# A nanobody against an AMPK-type glycogen-binding domain

A phenylalanine on a loop of the target is the landmark of this site, with a pair of tryptophans and a stretch of beta strand for company. The target is an AMP-activated protein kinase glycogen-binding domain-containing protein, and the binder is a nanobody. Every structure here is computed, and every verdict on binding comes from assessing those models, with nothing measured.

Target sequence: MDKTNKQKNKRRKITFTLEDIEAKEVHLVGNFNDWNVGAHPMKNVGNGKWRKQLALPTGKYEYKFMVDGYWMVDPANEQTCPNCFGTYNSIVSLIV

Starting nanobody: EVQLVESGGGLVQPGGSLRLSCAASGRLSSNYVVGWFRQAPGQEREFVALILWGVSATDYSDSAKGRFTISRDNAKNTVYLQMNSLKPEDTGVYFCAAGELSSRRYTYWGQGTQVTVSS

The predicted pose of the binder on its target:
């Protein structure tokens, strides 16, 4: 396995953060958890801030937040793409 | 297999209200997304609202926010679209669609119901 393939397959830690959100619950949902709404509850770290850290291989990932029953894109991330349900997903690229 | 039947369309004056119903004839699992779309003559079909069946998680188009409310009635296996403050630009055929979130597509579509907003 050459150096480029080994680095591409290595998992990287990424932290998802949602700020200024007063909510009872926030979930991170995306292709990394097969769009399972229950798989990644986010931690309330106070002052309207929510966090979830994942270890993921390099690649492109699509995601959204679900905030007290409302879907939203990541407001701190300008990159979005359309989805098949008529709305948008946030995207993040994890590179070396 | 799921069949969807829309109802509740009609003629209404600007500023008026209508409630559309989307009755499902098959089981909707908790991971089903049910959406409303609309299409005016000569226009592409556009997204209006969606709800994730199991947890009632919703999203809306910009034109629907604040005026339309999507909801579900588990006992009747039905999704509703409450449309308030209707405008002429809301005129069109409204379609209900359903599909599993994990399949990332709407698999089933209804036949549509006409909504006309005019004096």
């Amino acid at each position: 396995m050459d150096k480029t393939n080994k680095q591409k397959n290595k998992r990287r830690k990424i932290t998802f953060t949602l700020e200024d959100i007063e909510a009872k619950e926030v979930h991170l949902v995306g292709n990394f958890n097969d769009w399972n709404v229950g798989a990644h509850p986010m931690k309330n770290v106070g002052n309207g801030k929510w966090r979830k850290q994942l270890a993921l291989p390099t690649g492109k990932y699509e995601y959204k937040f679900m905030v007290d029953g409302y879907w939203m894109v990541d407001p701190a991330n300008e990159q979005t793409c359309p989805n098949c349900f008529g709305t948008y997903n946030s995207i993040v690229s994890l590179i070396v | 297999e799921v069949q969807l039947v829309e109802s509740g369309g009609g003629l209404v004056q600007p500023g008026g209200s209508l409630r559309l119903s989307c009755a499902a004839s098959g089981r909707l699992s908790s991971n089903y997304v049910v959406g409303w779309f609309r299409q005016a003559p000569g226009q592409e079909r556009e997204f209006v609202a969606l709800i994730l069946w199991g947890v009632s998680a919703t999203d809306y188009s910009d034109s629907a926010k604040g005026r339309f409310t999507i909801s579900r009635d588990n006992a009747k296996n039905t999704v509703y679209l409450q449309m308030n403050s209707l405008k002429p630009e809301d005129t069109g055929v409204y379609f209900c669609a359903a599909g599993e979130l994990s399949s990332r597509r709407y698999t089933y579509w209804g036949q549509g119901t006409q909504v006309t907003v005019s004096s």

Numbering runs sequentially along each chain, without an antibody scheme. At the start, the target's Phe85 meets the binder's Val33, Leu50, Leu101 and Tyr106, while its Trp35 meets Leu101 and Arg104. The binder's CDR2 loop lies along the target's Gly69 and Trp71, and framework residue Phe47 rests on the target's Gly86 and Thr87. Each design is compared with its parent, the best design up to that point.

## CDR3 and the Lys64 salt bridge

With G99L and L101R, both in CDR3, predicted affinity falls sharply. In the parent, Gly99 only grazes the target's Phe85, while Leu101 lies against Trp35 and Phe85. The variant has no reliable pose, so its contacts are unknown. Crowding at position 99 or a charge among the aromatic rings could each be responsible.

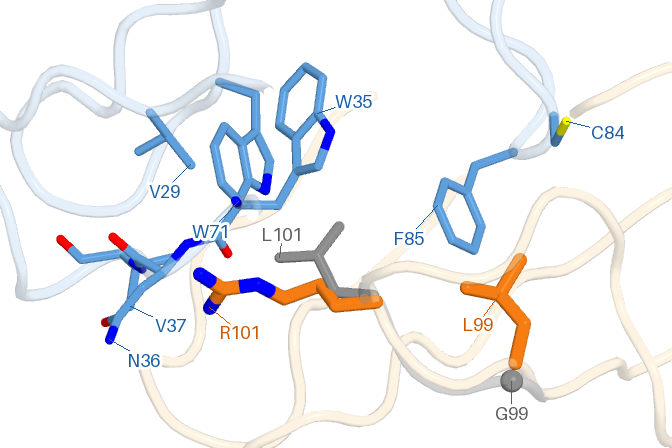
L101R and G99L laid onto the parent's pose near the target's Trp35, Trp71 and Phe85, with old side chains gray, new ones orange and target residues blue. The close-ups each come from a single predicted structure, whose polar contacts are dashed; some don't hold up in repeat predictions, and the text doesn't count them.

The next design carries V34I in CDR1 and R104Q in CDR3. It is predicted to be much the stronger binder and becomes the parent. Position 34 has no lasting target contact before or after, and Gln104 rests on the target's Trp35 as arginine did. The binder's Leu50 loosens from Phe85. These contacts do not explain the gain, which could come from either mutation, but they show that meeting Trp35 here needs no positive charge.

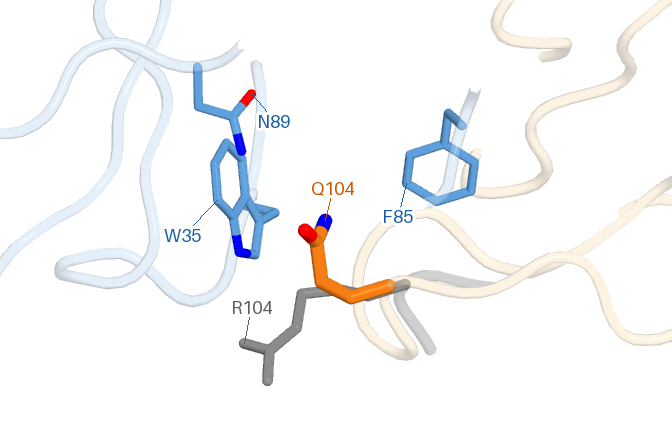
R104Q with the target's Trp35, Phe85 and Asn89.

The verdict on D59S with G99K is far poorer predicted binding. Asp59 in CDR2 forms a salt bridge with the target's Lys64 and lies against Trp71 and Thr87. Serine cannot supply that charge, and lysine puts a long, charged chain where Gly99 skims Phe85. Either might be costly, and no dependable pose emerges to help separate them.

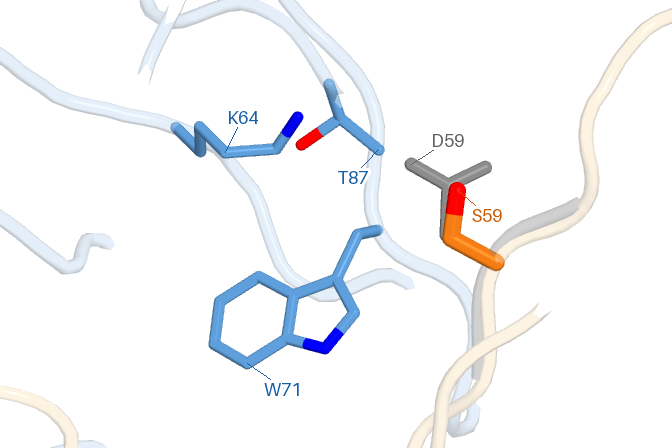
D59S laid onto the parent's pose, with the target's Lys64, Trp71 and Thr87.

With R105S and Y106E applied to CDR3, binding is expected to be greatly reduced. Arg105 only brushes the target's Cys84 and Phe85, and serine still brushes Cys84. Tyr106, however, both packs against Phe85 and hydrogen-bonds to its backbone, whereas glutamate holds no steady contact. The pose shifts: the binder's Asn31 reaches Asp34 and Trp35, and its Phe37 reaches Phe85, but the Lys64 salt bridge breaks and Val55 leaves the target's Met66. The tyrosine may help position the whole nanobody.

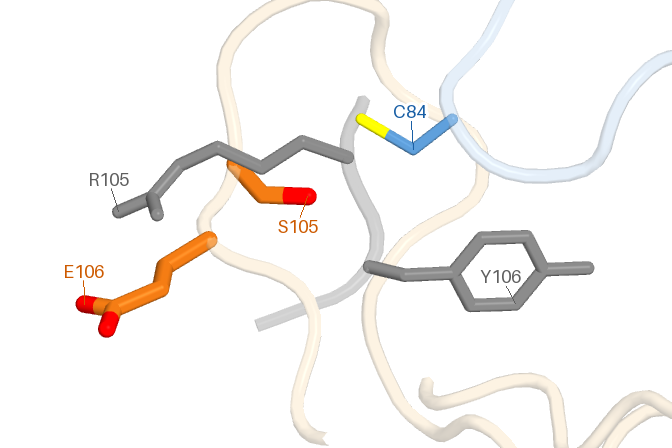
Y106E and R105S near the target's Cys84, with the parent laid onto the new pose.

Versus the parent, G99A with L101I is predicted to bind far worse. Ala99 now presses on the target's Phe85, as does the binder's Gln104. Leu101 in this parent reaches Trp35, Trp71 and Phe85, but isoleucine misses Trp71. Its branch near the backbone may fit less well, or even a methyl group at position 99 may be too much.

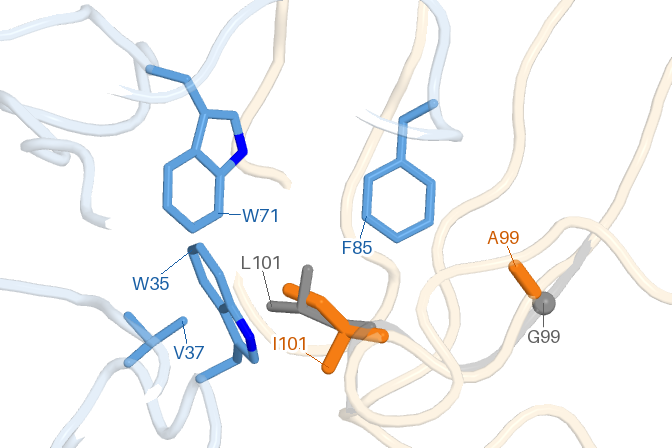
L101I and G99A with the target's Trp35, Val37, Trp71 and Phe85.

If L101F and S102R are applied, modelled binding drops steeply. Phe101 keeps leucine's partners and adds the target's Val29 and Val37. Ser102 only skims Asp34 and Trp35, while arginine hydrogen-bonds to the Asp34 backbone and lies on Trp35. The added contacts do not account for the loss, although larger side chains could strain the loop. Touching more of the target does not guarantee a better design.

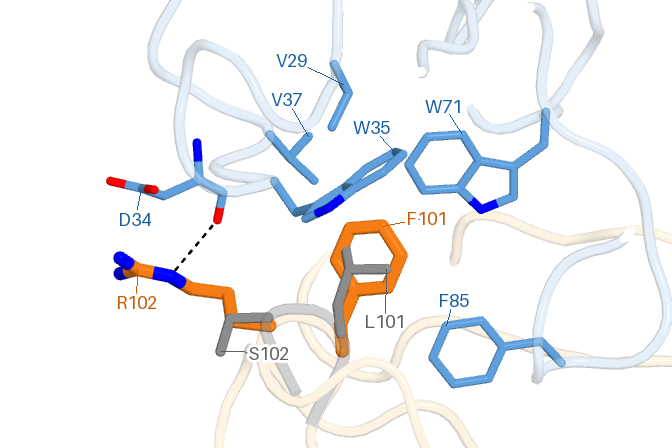
L101F and S102R with the target's Val29, Asp34, Trp35, Val37, Trp71 and Phe85.

## CDR2 and the flanks of the interface

With A57S and Y106K, affinity is predicted to decrease greatly. Ala57 in CDR2 nestles against the target's Met66, Gly69 and Trp71, with a backbone hydrogen bond to Trp71. Serine adds a hydroxyl to this largely nonpolar spot, while lysine removes the ring that Tyr106 sets against Phe85. The model finds no trustworthy pose, and neither mutation can be singled out.

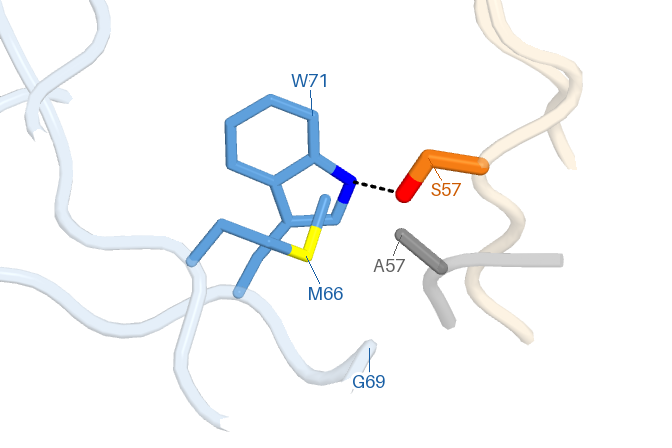
A57S with the target's Met66, Gly69 and Trp71.

Another design combines S30D in CDR1 with T107S in CDR3. It is the stronger binder by prediction and becomes the parent. Neither position holds a steady contact with the target, before or after. An effect on loop shape or overall charge is conceivable, but the contacts offer no explanation.

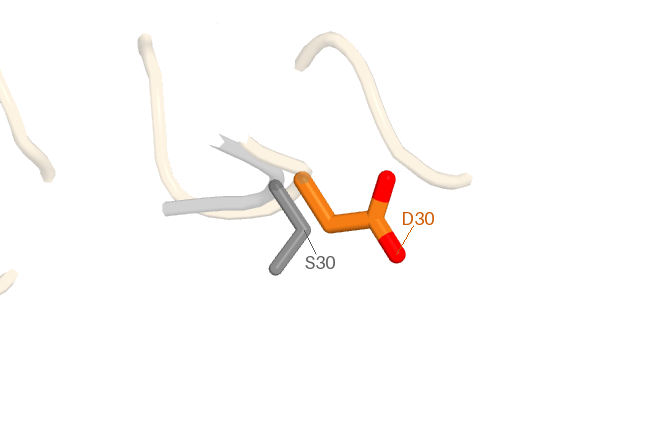
S30D, with no target residue close enough to be drawn.

For L52I with R105E, the forecast is much poorer binding. Leu52 in CDR2 spans the target's Val37 and Trp71, whereas isoleucine keeps only Trp71. The binder's Val55 picks up Val37, but Ala57 loses its backbone hydrogen bond to Trp71. Glu105 grazes Cys84 and Phe85 just as arginine does. The altered branching may unsettle CDR2, though the charge reversal could also matter.

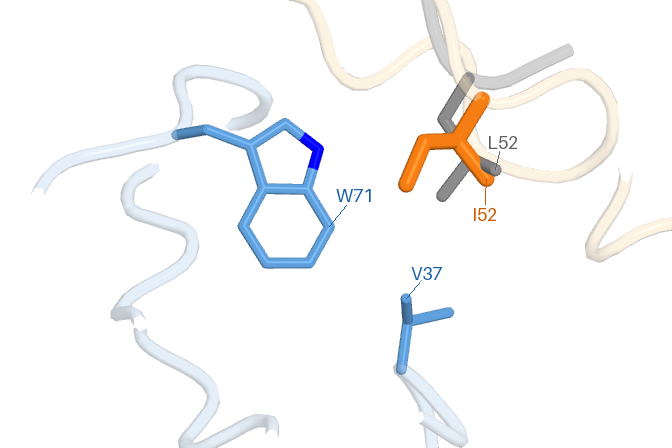
L52I with the target's Val37 and Trp71.

With S56H and A57V applied to CDR2, predicted binding is greatly reduced. Position 56 only brushes the target's Gly69 in both forms. Val57 keeps alanine's packing partners and adds Tyr70, but lacks the backbone hydrogen bond to Trp71. The binder's Leu52 also leaves Trp71, and Val55 leaves Met66. A plausible reading is that extra bulk pries the loop away from the strand.

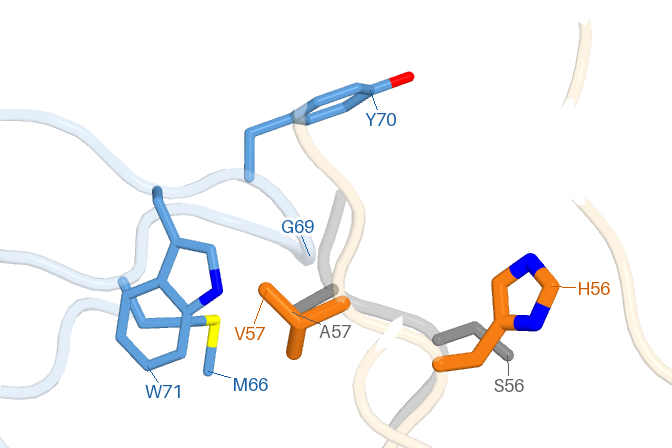
A57V and S56H with the target's Met66, Gly69, Tyr70 and Trp71.

Versus the parent, Y32D with T58V is predicted to bind better, and both mutations are carried forward. Position 32 in CDR1 has no steady target contact either way. Thr58 pairs its backbone with those of the target's Gly69 and Trp71. Valine preserves that pairing and adds packing against Tyr70. Swapping a hydroxyl for a methyl keeps the branched shape that suits strands and offers the ring a nonpolar surface. That may help, although Y32D could contribute too.

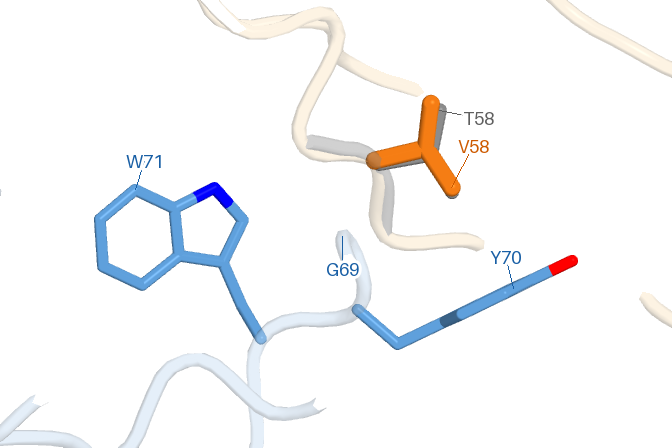
T58V with the target's Gly69, Tyr70 and Trp71.

## Around the target's aromatic residues

If Q104E and Y106K are applied, computed binding goes down sharply. Gln104 rests on the target's Trp35 and Tyr106 holds Phe85, but neither replacement keeps a steady contact. The pose shifts, bringing the binder's Phe37 and Leu50 onto Phe85. Its Val55 moves from Met66 to Val37, Phe37 leaves Gly86, and the Lys64 salt bridge is lost. The resemblance to the Y106E design points toward the missing tyrosine, without clearing Q104E.

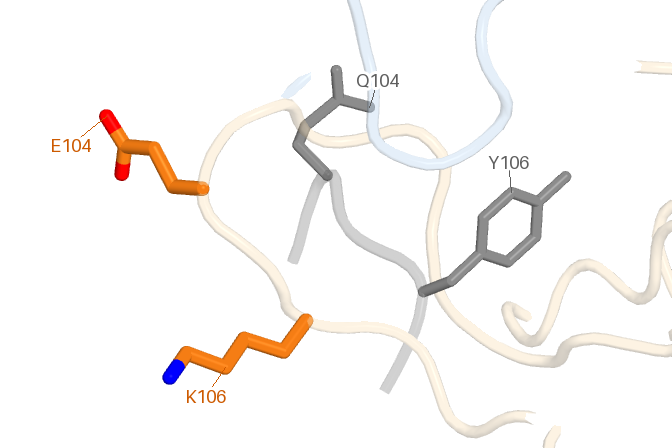
Q104E and Y106K, with the parent laid onto the new pose and no target residue close enough to be drawn.

With D30S and V58T, affinity is predicted to decrease. Both mutations restore starting residues. Position 30 still has no steady contact, while Thr58 keeps the backbone pairing with the target's Gly69 and Trp71 but gives up Tyr70. This fits a benefit from Val58, Asp30 or both, since the pair changes together.

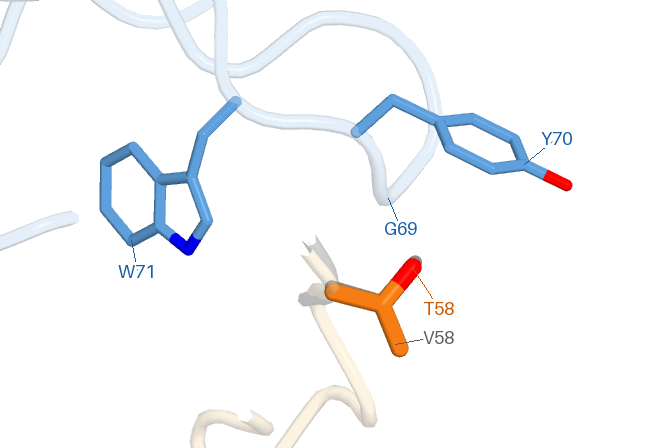
V58T with the target's Gly69, Tyr70 and Trp71.

A design with V33F and Y106W is predicted to be much the weaker binder. Val33 in CDR1 touches the target's Phe85, and phenylalanine extends to Trp71 as well. Trp106 still lies on Phe85, but its hydrogen bond goes to the backbone of Cys84 instead. The binder's Gln104 gains Phe85 while Leu101 loses it, Phe37 leaves Gly86, and Asp59 leaves Thr87. The larger rings seem to displace their neighbours.

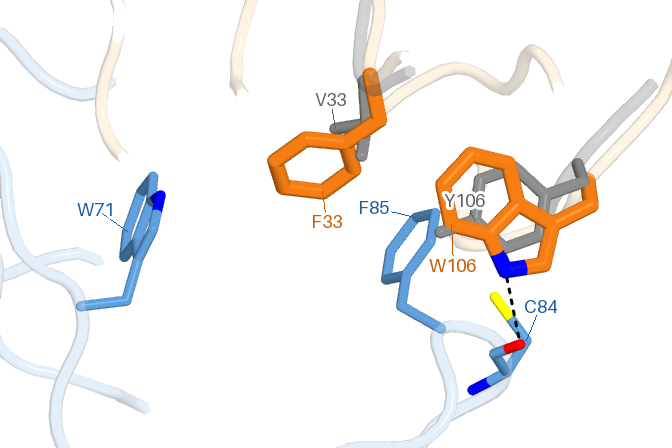
Y106W and V33F with the target's Trp71, Cys84 and Phe85.

The verdict on L50F with S56D, both in CDR2, is far poorer predicted binding. Leu50 lightly touches the target's Trp71, Phe85 and Thr87. Phenylalanine packs against them all, but the binder's Leu52 loses Trp71. Asp56, like serine, only skims Gly69. The ring may crowd its neighbour, or position 56 may prefer serine for reasons the contacts do not show.

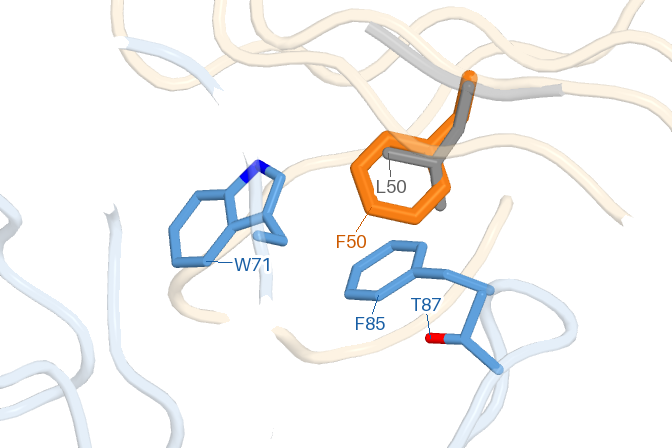
L50F with the target's Trp71, Phe85 and Thr87.

With L101R and R105Y applied, binding is expected to be greatly reduced. Leu101 sits among the target's Trp35, Trp71 and Phe85, while Arg105 only brushes Cys84 and Phe85. As in the earlier L101R design, no reliable pose is found. That repetition suggests arginine suits this spot poorly, though it is never tested alone.

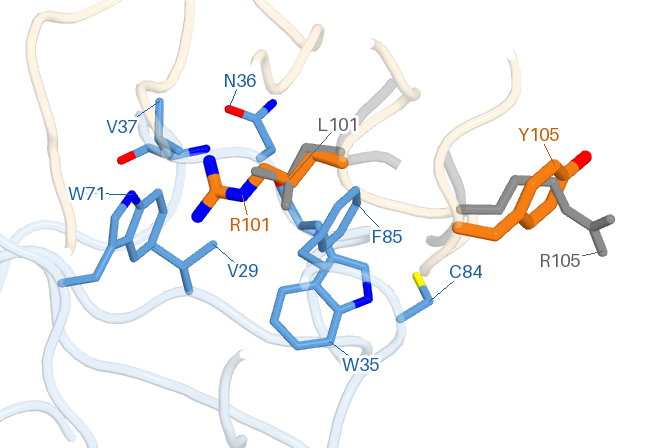
L101R and R105Y laid onto the parent's pose, near the target's Trp35, Trp71, Cys84 and Phe85.

## What the target asks of a binder

The best design overall is the one made with Y32D and T58V, which also inherits S30D, V34I, R104Q and T107S. It has a confidently modelled interface and is predicted to bind far better than the start.

Final nanobody: EVQLVESGGGLVQPGGSLRLSCAASGRLSDNDVIGWFRQAPGQEREFVALILWGVSAVDYSDSAKGRFTISRDNAKNTVYLQMNSLKPEDTGVYFCAAGELSSQRYSYWGQGTQVTVSS

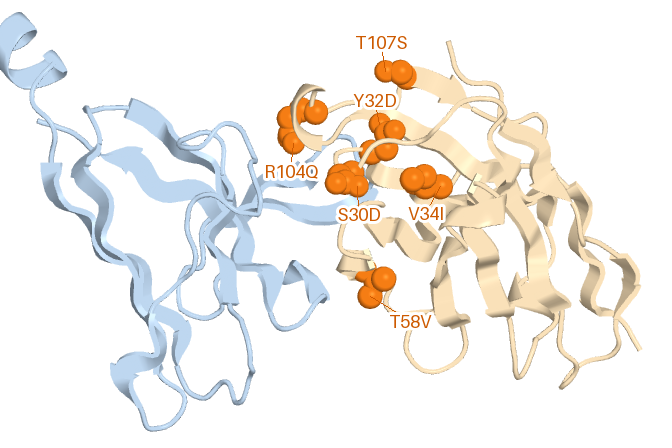
The whole final complex, with the target pale blue, the binder pale orange and side chains that differ from the start as orange spheres.

Because mutations always come in pairs, the preference at any one position is an inference. Around the target's Phe85, the predictions favor Val33, a glycine at 99, and Tyr106 with both its ring and its hydrogen bond. They favor Leu101 among Trp35, Trp71 and Phe85, and a neutral Gln104 against Trp35. The framework's Phe37 and Phe47, never varied, cover the target's Gly86, with Phe47 also reaching Thr87.

Along CDR2, they favor Leu52 against the target's Val37 and Trp71, with Val55 and a small Ala57 against Met66. Val58 supplies backbone pairing and a nonpolar face for Tyr70, and Asp59 supplies the negative charge for Lys64.

The predictions disfavor designs with any side chain at 99, a charge at 101 or 106, larger rings at 33, 50, 101 or 106, or isoleucine in place of Leu52 or Leu101. Every design replacing Ser56, Ala57 or Arg105 also fares poorly. What they favor is a closely fitted core with its hydrogen bonds and salt bridge intact, and modest changes around its edge.